Student: I have two chains to work from, each numbered from its first residue.
The target, a STAS domain-containing protein from an Anaerolineae bacterium: MAAPLNITVSEEQGQVPITVFHVAGDIDGSSYETLRTEAASAYEAGMRYLLLDLAKVKYMSSAGLRALHNIFDMLNADISAEEQKKVARGILDGSYKSPYLKLLNPTRDVQRTLSTAGFDMFLEIHNKAKAAINSFTQP
The starting binder, a minibinder of 64 residues: MSEILKELQKYVREGKLDEAIQLYKDNIDYFNSLPPFPFKSLDEFEEVMEEIKQELQEEIEEEQ

Computed backbone of the complex, before any changes:
């Protein structure tokens, strides 16, 4: 039996409505689907701005990284092909970070995994919840 | 970011797009090991580099 990933959802009202996922457990090949499915369900219910609280995540695998990328893509699903090109260019030149998906309090090991795979190239990583909430603005 | 990604981003910011393409080619196994992002292939990466080159050339012509 795979170890369960626990996700507790809270809502915060900043300049936009923000959904916060408080994730506990490892995000790996046995659990990544729980994260992806929870994000997809929230999106279908109207979520557009997601903050992932990773303080209780000790390990993230390549499957977890792929799930995180899929969530990023889902939150960008409605932008035009022309806008997608601008996003890609902005990631490459360092002028773009996602306005829709941000990370909070990754552990040392998870931060290393994210940085090695280049996820800090396009995702903001915050160390203070209030700062993270205030960082979400209408794009 | 890894050192490879930092160097890639620096080349793109500096407009050294041929150098960016070469860095990608020289490290293709590393890039293939990442989730497919921001590009799925060398061909897609080169297409974006060509678009940037065209935009830079247009800016130069407008300054004349």
């Amino acid at each position: 039996m795979a170890a369960p990933l626990n996700i507790t959802v809270s809502e915060e009202q900043g300049q936009v409505p923000i959904t916060v996922f408080h994730v506990a457990g490892d995000i790996d090949g046995s659990s990544y689907e729980t994260l992806r499915t929870e994000a997809a369900s929230a999106y279908e219910a109207g979520m557009r701005y997601l903050l992932l609280d990773l303080a209780k995540v000790k390990y993230m695998s390549s499957a977890g990284l792929r799930a995180l990328h899929n969530i990023f893509d889902m939150l960008n699903a409605d932008i035009s092909a022309e806008e997608q090109k601008k996003v890609a260019r902005g990631i490459l030149d360092g002028s773009y970070k996602s306005p829709y998906l941000k990370l909070l309090n990754p552990t040392r090991d998870v931060q290393r995994t994210l940085s090695t795979a280049g996820f800090d190239m396009f995702l903001e990583i915050h160390n203070k919840a209030k700062a993270a909430i205030n960082s979400f603005t209408q794009p | 970011m890894s050192e490879i990604l930092k160097e890639l981003q620096k080349y793109v910011r500096e407009g050294k797009l041929d150098e960016a393409i070469q860095l990608y080619k020289d490290n293709i196994d590393y890039f293939n090991s990442l989730p497919p992002f921001p590009f799925k292939s060398l061909d897609e990466f080169e297409e974006v580099m060509e678009e940037i080159k065209q935009e830079l050339q247009e800016e130069i012509e407008e300054e004349q």
Where do they meet?

Tutor: On the target, the site is mostly helical: His69 on one side, Lys85 to Asp93 in the middle, and Ser115 to Phe122 on the other side. The binder covers it with helix 1, the loop around residues 34 to 39, and helix 3. Structures and outcomes alike are computed, not measured: each verdict on a mutation comes from how a structure prediction model rates the interface, and whether any of these designs really binds is unknown. Every mutant is compared with the baseline, the best design so far.

Student: The first mutant has arginine in place of Ile28 and glutamate in place of Phe37. Ile28, in helix 2, has no steady contact. Phe37, in the loop, rests against the target's His69, Phe72, Ile91 and Phe122. What does losing that aromatic ring do?

Tutor: Little overall: the mutant is predicted to bind about as well as the baseline, which stays. Glu37 just grazes the target's Gln84, and Arg28 finds no partner. The pose shifts, though, bringing the binder's Leu5 and Leu34 onto the target's Phe122, and these nonpolar contacts may offset the loss.

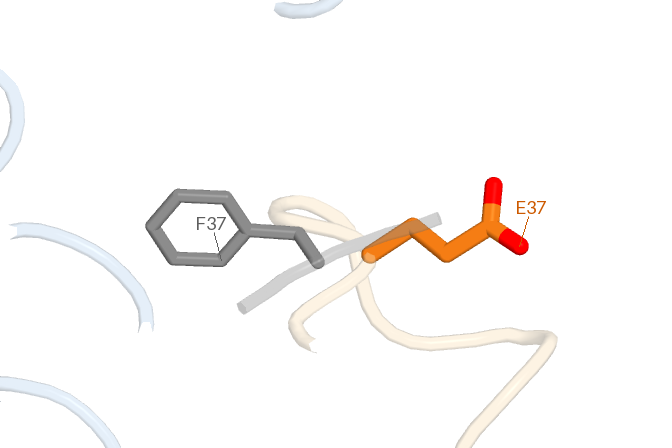
Glutamate in place of Phe37, with the old binder laid onto the new pose; the old side chain is gray, the new one orange, and target residues would be blue, but none is close enough to be drawn. Here and below, any dashes link polar atoms that lie close in one sampled model; the text counts only contacts that most of the models share.

Student: Next, isoleucine in place of Gln9 and arginine in place of Val12, both in helix 1. Gln9's side chain hydrogen-bonds to the backbone of the target's Ile91 and lies against Asp93 and Gly94. Val12 sits on the target's Leu92 and Asp93.

Tutor: This mutant is predicted to bind much more weakly, so the baseline is kept. The model settles on no reliable pose, leaving no new contacts to interpret. Isoleucine's side chain cannot hydrogen-bond as glutamine's does, which may contribute, but the two mutations cannot be separated.

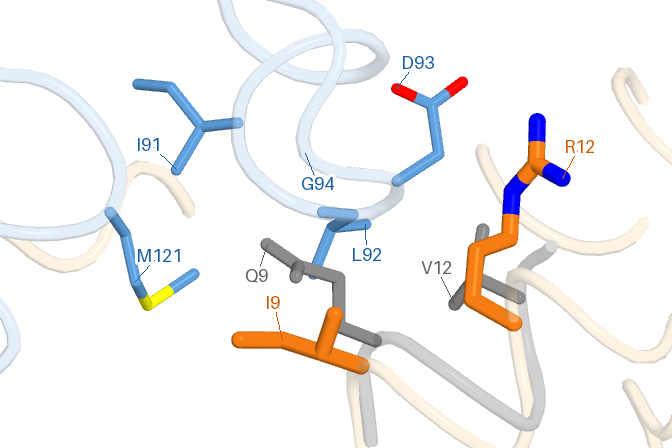
Isoleucine in place of Gln9 and arginine in place of Val12, near the target's Ile91, Leu92, Asp93, Gly94 and Met121.

Student: What about histidine in place of Arg13 and phenylalanine in place of Val48? Arg13, in helix 1, lies against the target's Asp93, while Val48, in helix 3, only brushes Leu92.

Tutor: The prediction is a near tie, with the mutant expected to bind about as well as the baseline, which doesn't change. Phe48 covers the target's Ala88, Arg89 and Leu92, but His13 holds nothing steadily. As the pose shifts, the binder's Met1 also lets go of the target's Asp120 and Met121. Gains and losses may simply cancel.

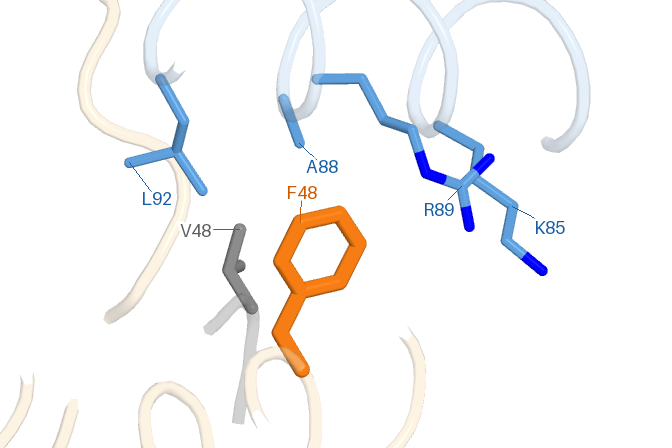
Phenylalanine in place of Val48, near the target's Lys85, Ala88, Arg89 and Leu92.

Student: Now two changes in helix 3: methionine in place of Phe45, which packs against the target's Leu92, and arginine in place of Glu55, which forms a salt bridge with the target's Arg89.

Tutor: It is predicted to bind more weakly, and the baseline stands. Met45 has no steady contact, and Arg55 ends up close to the target's Arg89. Two positive charges repel, a likely part of the cost. A new salt bridge from the binder's Glu47 to the target's Lys85 doesn't make up for it.

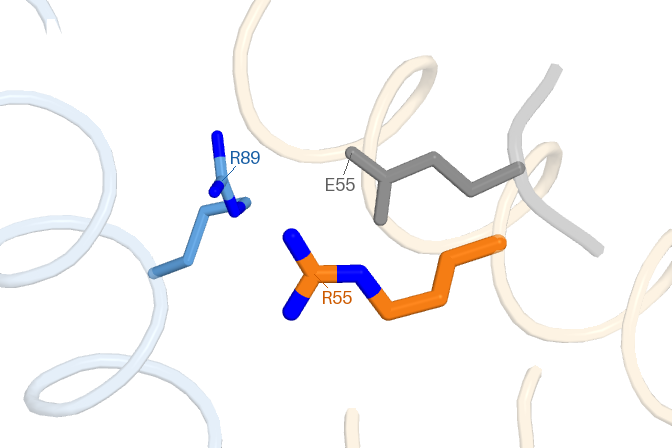
Arginine in place of Glu55, near the target's Arg89.

Student: Then lysine in place of Tyr30 and phenylalanine in place of Glu51. Tyr30, in helix 2, uses its side chain to hydrogen-bond to the backbone of the target's Thr116. Glu51, in helix 3, makes a salt bridge with the target's Lys85.

Tutor: Again the mutant is predicted to bind more weakly and is dropped. Neither new side chain finds a steady contact, and the binder's Leu34 also leaves the target's Ala117. Phenylalanine has no charge to offer Lys85, which may explain some of the loss.

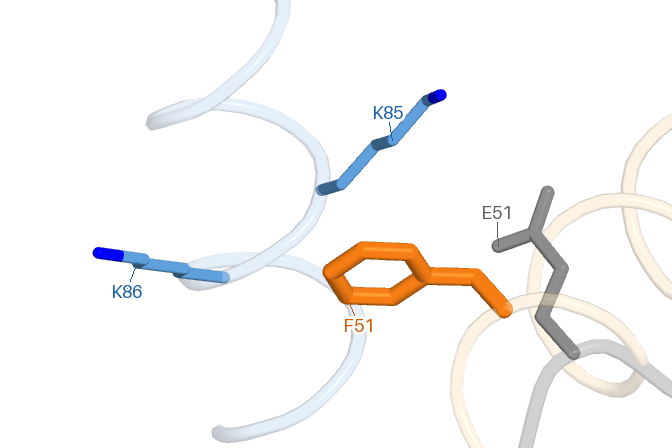
Phenylalanine in place of Glu51, near the target's Lys85 and Lys86.

Student: Suppose leucine comes in place of Ser2 and methionine in place of Leu34. Ser2, in helix 1, shares a backbone-to-backbone hydrogen bond with the target's Ser115, and Leu34, in the loop, packs against Ala117.

Tutor: That pair is predicted to bind more weakly, so the baseline remains. No trustworthy pose comes out of the model, so the contacts cannot say why, or which mutation matters more.

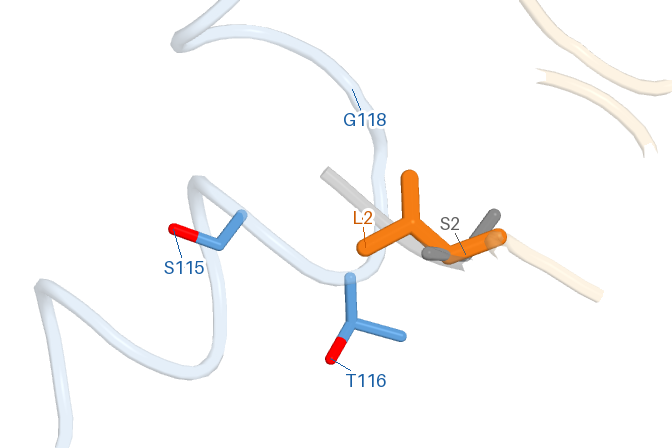
Leucine in place of Ser2, near the target's Ser115, Thr116 and Gly118.

Student: Methionine in place of Phe39 and tryptophan in place of Phe45 both concern one target residue, Leu92, which the two phenylalanines touch from the loop and from helix 3.

Tutor: Here too the mutant is predicted to bind more weakly, and it isn't carried forward. Yet Met39 and Trp45 both still pack against the target's Leu92. The binder's Gln9 does lose its contact with Asp93, but overall the contacts don't account for the drop.

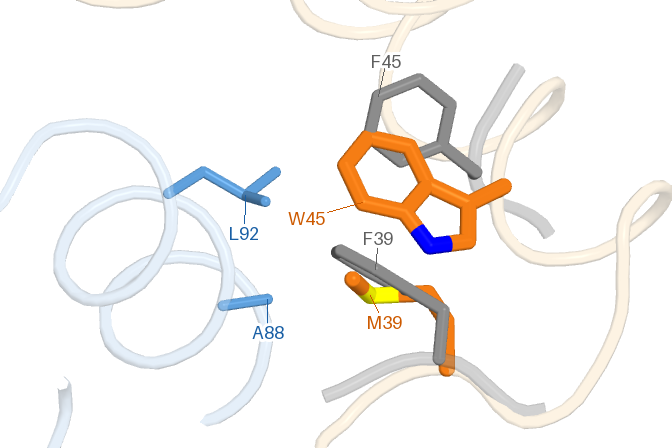
Methionine in place of Phe39 and tryptophan in place of Phe45, near the target's Ala88 and Leu92.

Student: Next come methionine in place of Leu5 and proline in place of Leu34. Leu5, in helix 1, packs against the target's Met121, and Leu34 against Ala117.

Tutor: The baseline survives, because this mutant is predicted to bind more weakly. Met5 keeps its place on the target's Met121, whereas Pro34 only skims Leu65 and Ala117. The thinner nonpolar contact at Ala117 may be one reason. Met1's backbone hydrogen bond to the target's Asp120 goes as well.

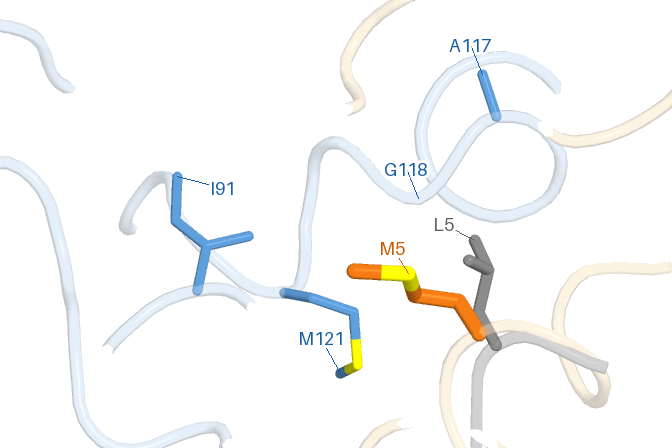
Methionine in place of Leu5, near the target's Ile91, Ala117, Gly118 and Met121.

Student: Arginine in place of Glu55 returns, now with phenylalanine in place of Leu8. Leu8, in helix 1, just brushes the target's Leu92, and Glu55 still has its salt bridge with Arg89.

Tutor: The mutant is predicted to bind much more weakly, and the baseline is unchanged. With no dependable pose, there are no contacts to read. Arginine facing the target's Arg89 would again set like charges together, but how much Phe8 adds is unclear.

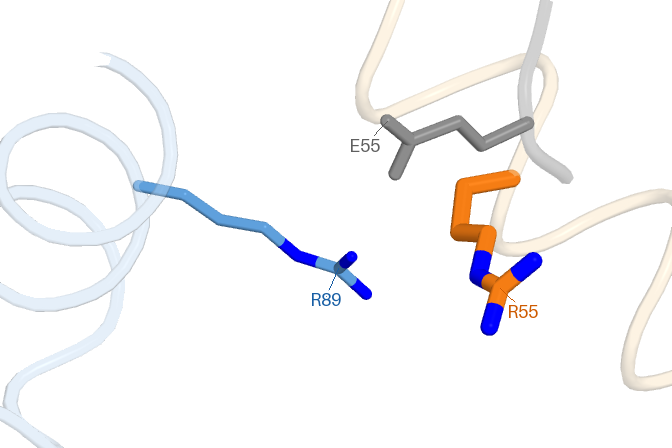
Arginine in place of Glu55, near the target's Arg89.

Student: Now phenylalanine in place of Pro36 and alanine in place of Val48. Pro36, in the loop, barely meets the target's His69, and Val48 barely meets Leu92.

Tutor: This mutant is predicted to bind more tightly and becomes the new baseline. Phe36 packs against the target's His69, Gly118, Phe119, Met121 and Phe122, while Ala48 has no steady contact. A large aromatic side chain plausibly suits such a nonpolar patch, though the two mutations come together.

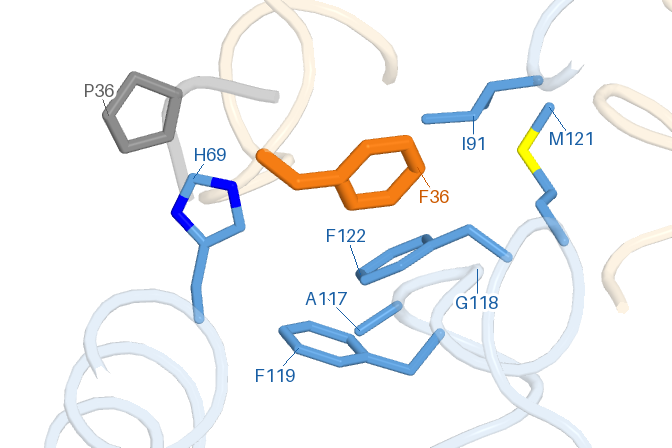
Phenylalanine in place of Pro36, near the target's His69, Ile91, Ala117, Gly118, Phe119, Met121 and Phe122.

Student: With Phe36 and Ala48 in the baseline, what of phenylalanine in place of Leu34 and lysine in place of Glu55? Leu34 packs against the target's Ala117, and Glu55 pairs with Arg89.

Tutor: It is predicted to bind much more weakly, so it goes no further. Phe34 hardly reaches the target's Ala117 despite its size, and Lys55 has no steady contact. Lysine carries the same charge as Arg89, so it cannot replace the salt bridge, a probable part of the loss.

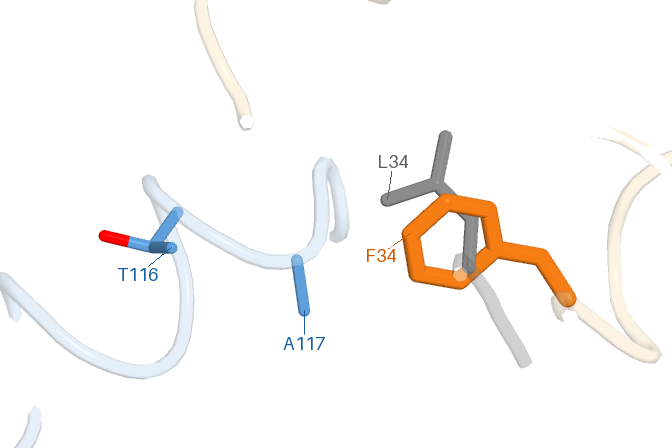
Phenylalanine in place of Leu34, near the target's Thr116 and Ala117.

Student: Phenylalanine in place of Met1 is joined by arginine in place of Gln9. Met1's backbone hydrogen-bonds to the target's Asp120, and its side chain packs on Met121. Gln9's side chain hydrogen-bonds to the backbone of Ile91 and touches Asp93, Gly94 and Met121.

Tutor: The predicted effect is large: the mutant is expected to bind much more weakly, and the baseline holds. Phe1 moves to the target's Thr116. Arg9 still packs where Gln9 did, beside an oppositely charged aspartate, but the hydrogen bond to Ile91 is gone. That loss may matter more than the favorable charge.

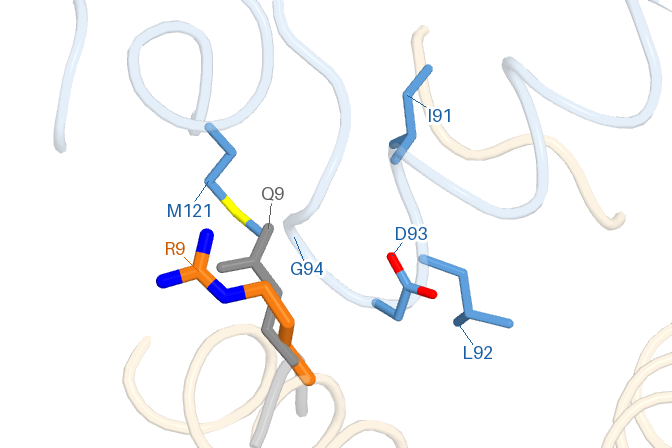
Arginine in place of Gln9, near the target's Ile91, Leu92, Asp93, Gly94 and Met121.

Student: And tyrosine in place of Gln9, with glutamine in place of Glu55? The old contacts are the same: Gln9 at the target's Ile91, Asp93, Gly94 and Met121, and Glu55 at Arg89.

Tutor: That one is predicted to bind more weakly, leaving the baseline as it is. Tyr9 packs against the target's Ile91, Leu92 and Met121 without the hydrogen bond, and Gln55 scarcely touches Arg89. The pose shifts, and Met1 and Leu5 lose their contacts. Glutamine is neutral, so it cannot form a salt bridge, which may be part of the cost.

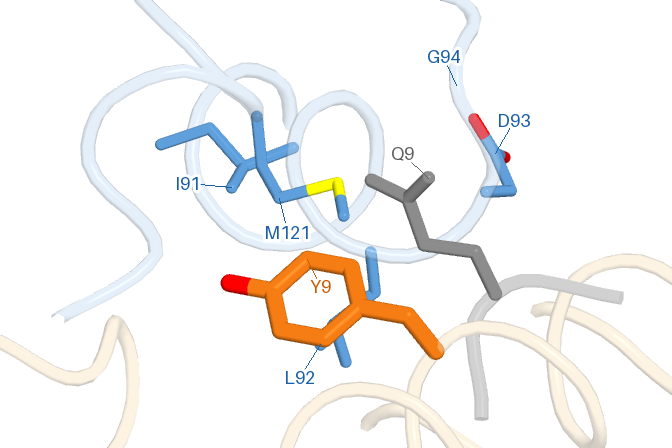
Tyrosine in place of Gln9, near the target's Ile91, Leu92, Asp93, Gly94 and Met121.

Student: Next, glycine in place of Met1 and leucine in place of Pro35. Met1 holds the target's Asp120 and Met121, while Pro35, in the loop, packs only on Phe119.

Tutor: The mutant is predicted to bind more tightly, and it becomes the baseline. Gly1 touches nothing steadily, but Leu35 packs against the target's Leu65, Arg66, His69 and Phe119, and its backbone hydrogen-bonds to His69. Leucine's larger nonpolar side chain probably helps, though it isn't tested without Gly1.

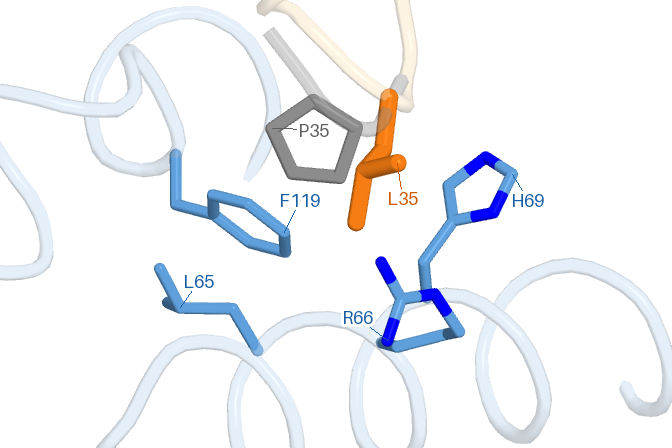
Leucine in place of Pro35, near the target's Leu65, Arg66, His69 and Phe119.

Student: From the baseline with Gly1 and Leu35, I put glutamine in place of Arg13 and threonine in place of Phe36. Arg13's side chain hydrogen-bonds to the backbone of the target's Asp93 and packs on it. Phe36 now sits against Ile91, Gly118 and Phe122.

Tutor: The mutant is predicted to bind much more weakly, so the baseline stays put. Gln13 keeps both of Arg13's interactions. Thr36 gains a side-chain hydrogen bond to the backbone of the target's Ala117 and still touches Gly118, Phe119 and Phe122, but loses Ile91. Threonine is smaller and more polar than phenylalanine, a plausible handicap here.

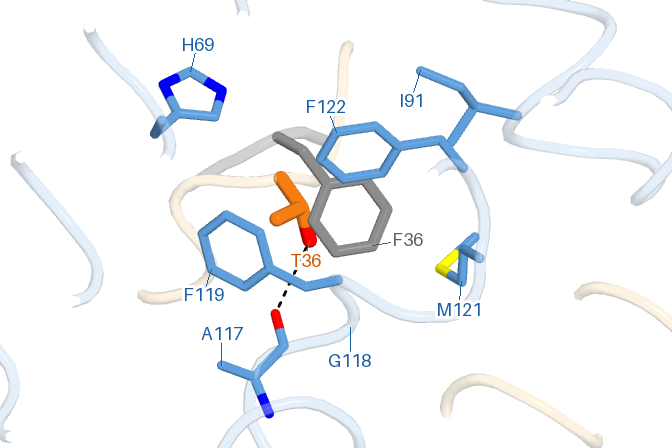
Threonine in place of Phe36, near the target's His69, Ile91, Ala117, Gly118, Phe119, Met121 and Phe122.

Student: Could tyrosine in place of Leu35 do more, alongside glutamine in place of Glu55? Leu35 covers the target's Leu65, Arg66, His69 and Phe119, with its backbone bonded to His69, and Glu55 pairs with Arg89.

Tutor: By the prediction, no: the mutant is expected to bind more weakly and is set aside. Tyr35 keeps Leu35's packing and adds the target's Ala117, but the backbone hydrogen bond to His69 disappears. Gln55 does hydrogen-bond to Arg89. Without a charge, that is likely a poorer match than the salt bridge.

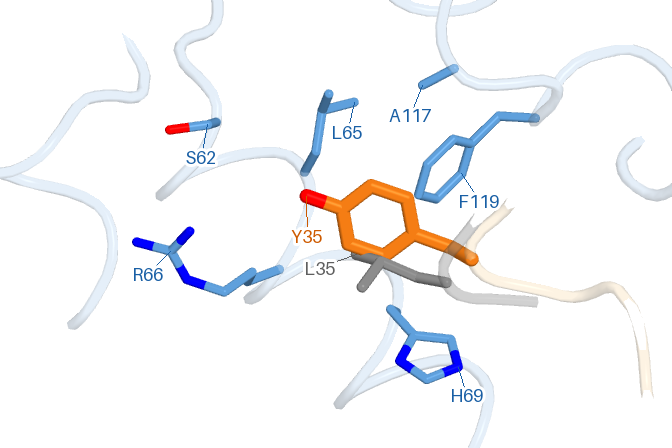
Tyrosine in place of Leu35, near the target's Ser62, Leu65, Arg66, His69, Ala117 and Phe119.

Student: Isoleucine in place of Leu34 and tryptophan in place of Phe36 come next. Leu34 now barely touches the target's Ala117, and Phe36 lies on Ile91, Gly118 and Phe122.

Tutor: This mutant is predicted to bind more weakly, and the baseline is retained. Ile34 touches Ala117 as lightly as before. Trp36 actually gains contacts, adding the target's His69, Phe119 and Met121, plus a side-chain hydrogen bond to the backbone of Ala117. Meanwhile the binder's Lys6 and Met49 lose theirs, as does Leu35's backbone at His69. Tryptophan's extra bulk may disturb its neighbors.

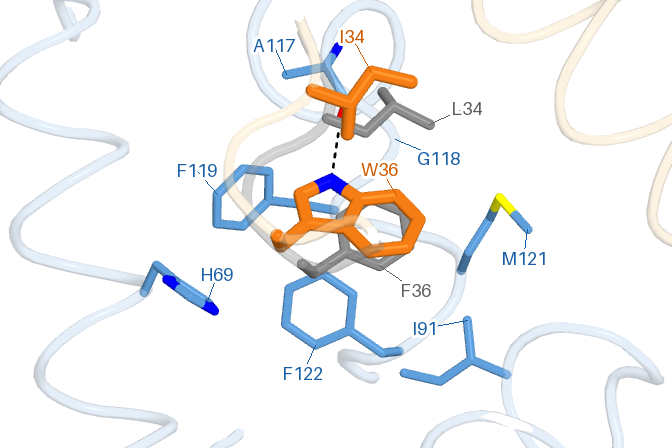
Tryptophan in place of Phe36 and isoleucine in place of Leu34, near the target's His69, Ile91, Ala117, Gly118, Phe119, Met121 and Phe122.

Student: What if position 36 carries a charge, with lysine in place of Phe36 and serine in place of Glu55? The old partners are the target's Ile91, Gly118 and Phe122 for Phe36, and Arg89 for Glu55.

Tutor: The mutant is predicted to bind much more weakly and is rejected. Lys36 reaches the target's His69, Phe72 and Phe122 and forms a salt bridge with Asp73, while Ser55 hydrogen-bonds to Arg89. A charged side chain probably fits poorly among so many nonpolar residues, even with a partner nearby.

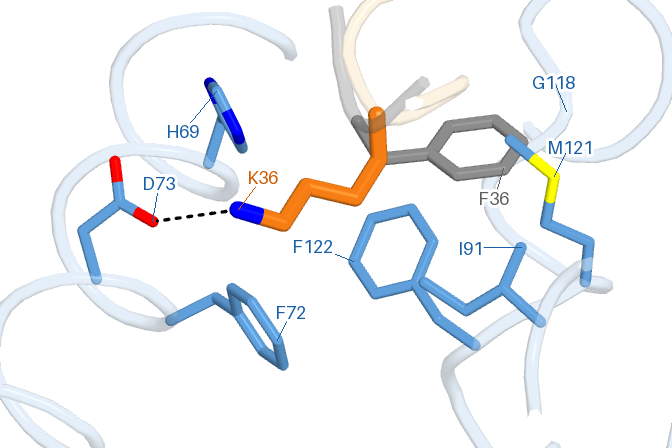
Lysine in place of Phe36, near the target's His69, Phe72, Asp73, Ile91, Gly118, Met121 and Phe122.

Student: Then isoleucine in place of Ser2 and valine in place of Phe39. Ser2 has no steady contact in this baseline, and Phe39 packs against the target's Leu92.

Tutor: The mutant is predicted to bind more tightly and replaces the baseline. Ile2 lightly touches the target's Ser115, Thr116, Gly118 and Met121. Val39 has no steady contact, but the binder's Pro38 now packs on Leu92. These small changes don't fully explain the gain.

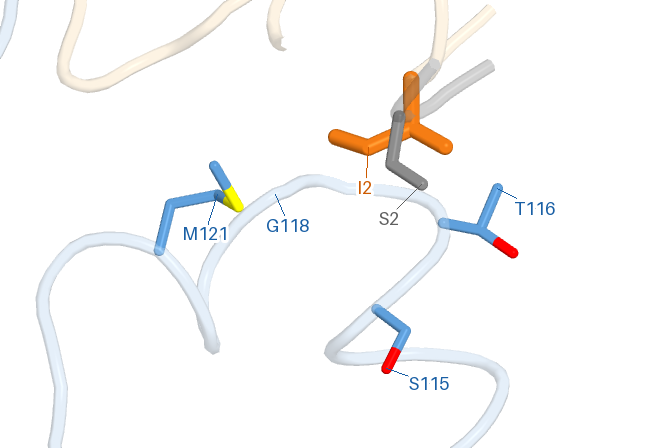
Isoleucine in place of Ser2, near the target's Ser115, Thr116, Gly118 and Met121.

Student: Which design comes out best?

Tutor: This last one. It carries Gly1, Ile2, Leu35, Phe36, Val39 and Ala48, and is predicted to bind much more tightly than the starting design.
The final binder: GIEILKELQKYVREGKLDEAIQLYKDNIDYFNSLLFFPVKSLDEFEEAMEEIKQELQEEIEEEQ

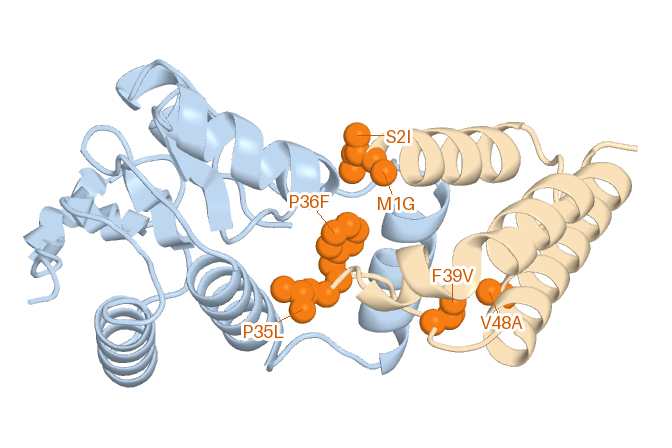
The whole final complex, with the target in pale blue, the binder in pale orange, and the side chains that differ from the start as orange spheres.

Student: So what does this target want from a binder?

Tutor: The predictions favor a nonpolar loop. At position 36, phenylalanine on the target's Ile91, Gly118, Phe119 and Phe122 does best; threonine, tryptophan and lysine all fall behind. At 35, leucine across Leu65, Arg66, His69 and Phe119 is favored over proline and tyrosine. Pro38 and Phe45 add nonpolar cover around Leu92.

Student: And the polar positions?

Tutor: Position 9 favors glutamine, whose side chain bonds to the backbone of the target's Ile91; isoleucine, arginine and tyrosine all do worse. Position 55 favors glutamate, facing the target's Arg89. Arginine, lysine, glutamine and serine all accompany losses, so avoid positive charge there, and don't expect a neutral side chain to be an equal substitute. In helix 1, Val12 and Arg13 line the target's Leu92 and Asp93, though the evidence on changing them is thinner.

Student: How firm is all this?

Tutor: Only moderately. Every mutant carries two mutations, so no single change is proven to be the cause, and the case is strongest where several replacements at one position all fall short, as at 9, 36 and 55. Leu34 fits that pattern too, but its contact is slight, so the reason is unclear. More contacts don't guarantee a better prediction either, as Trp36 and Tyr35 show.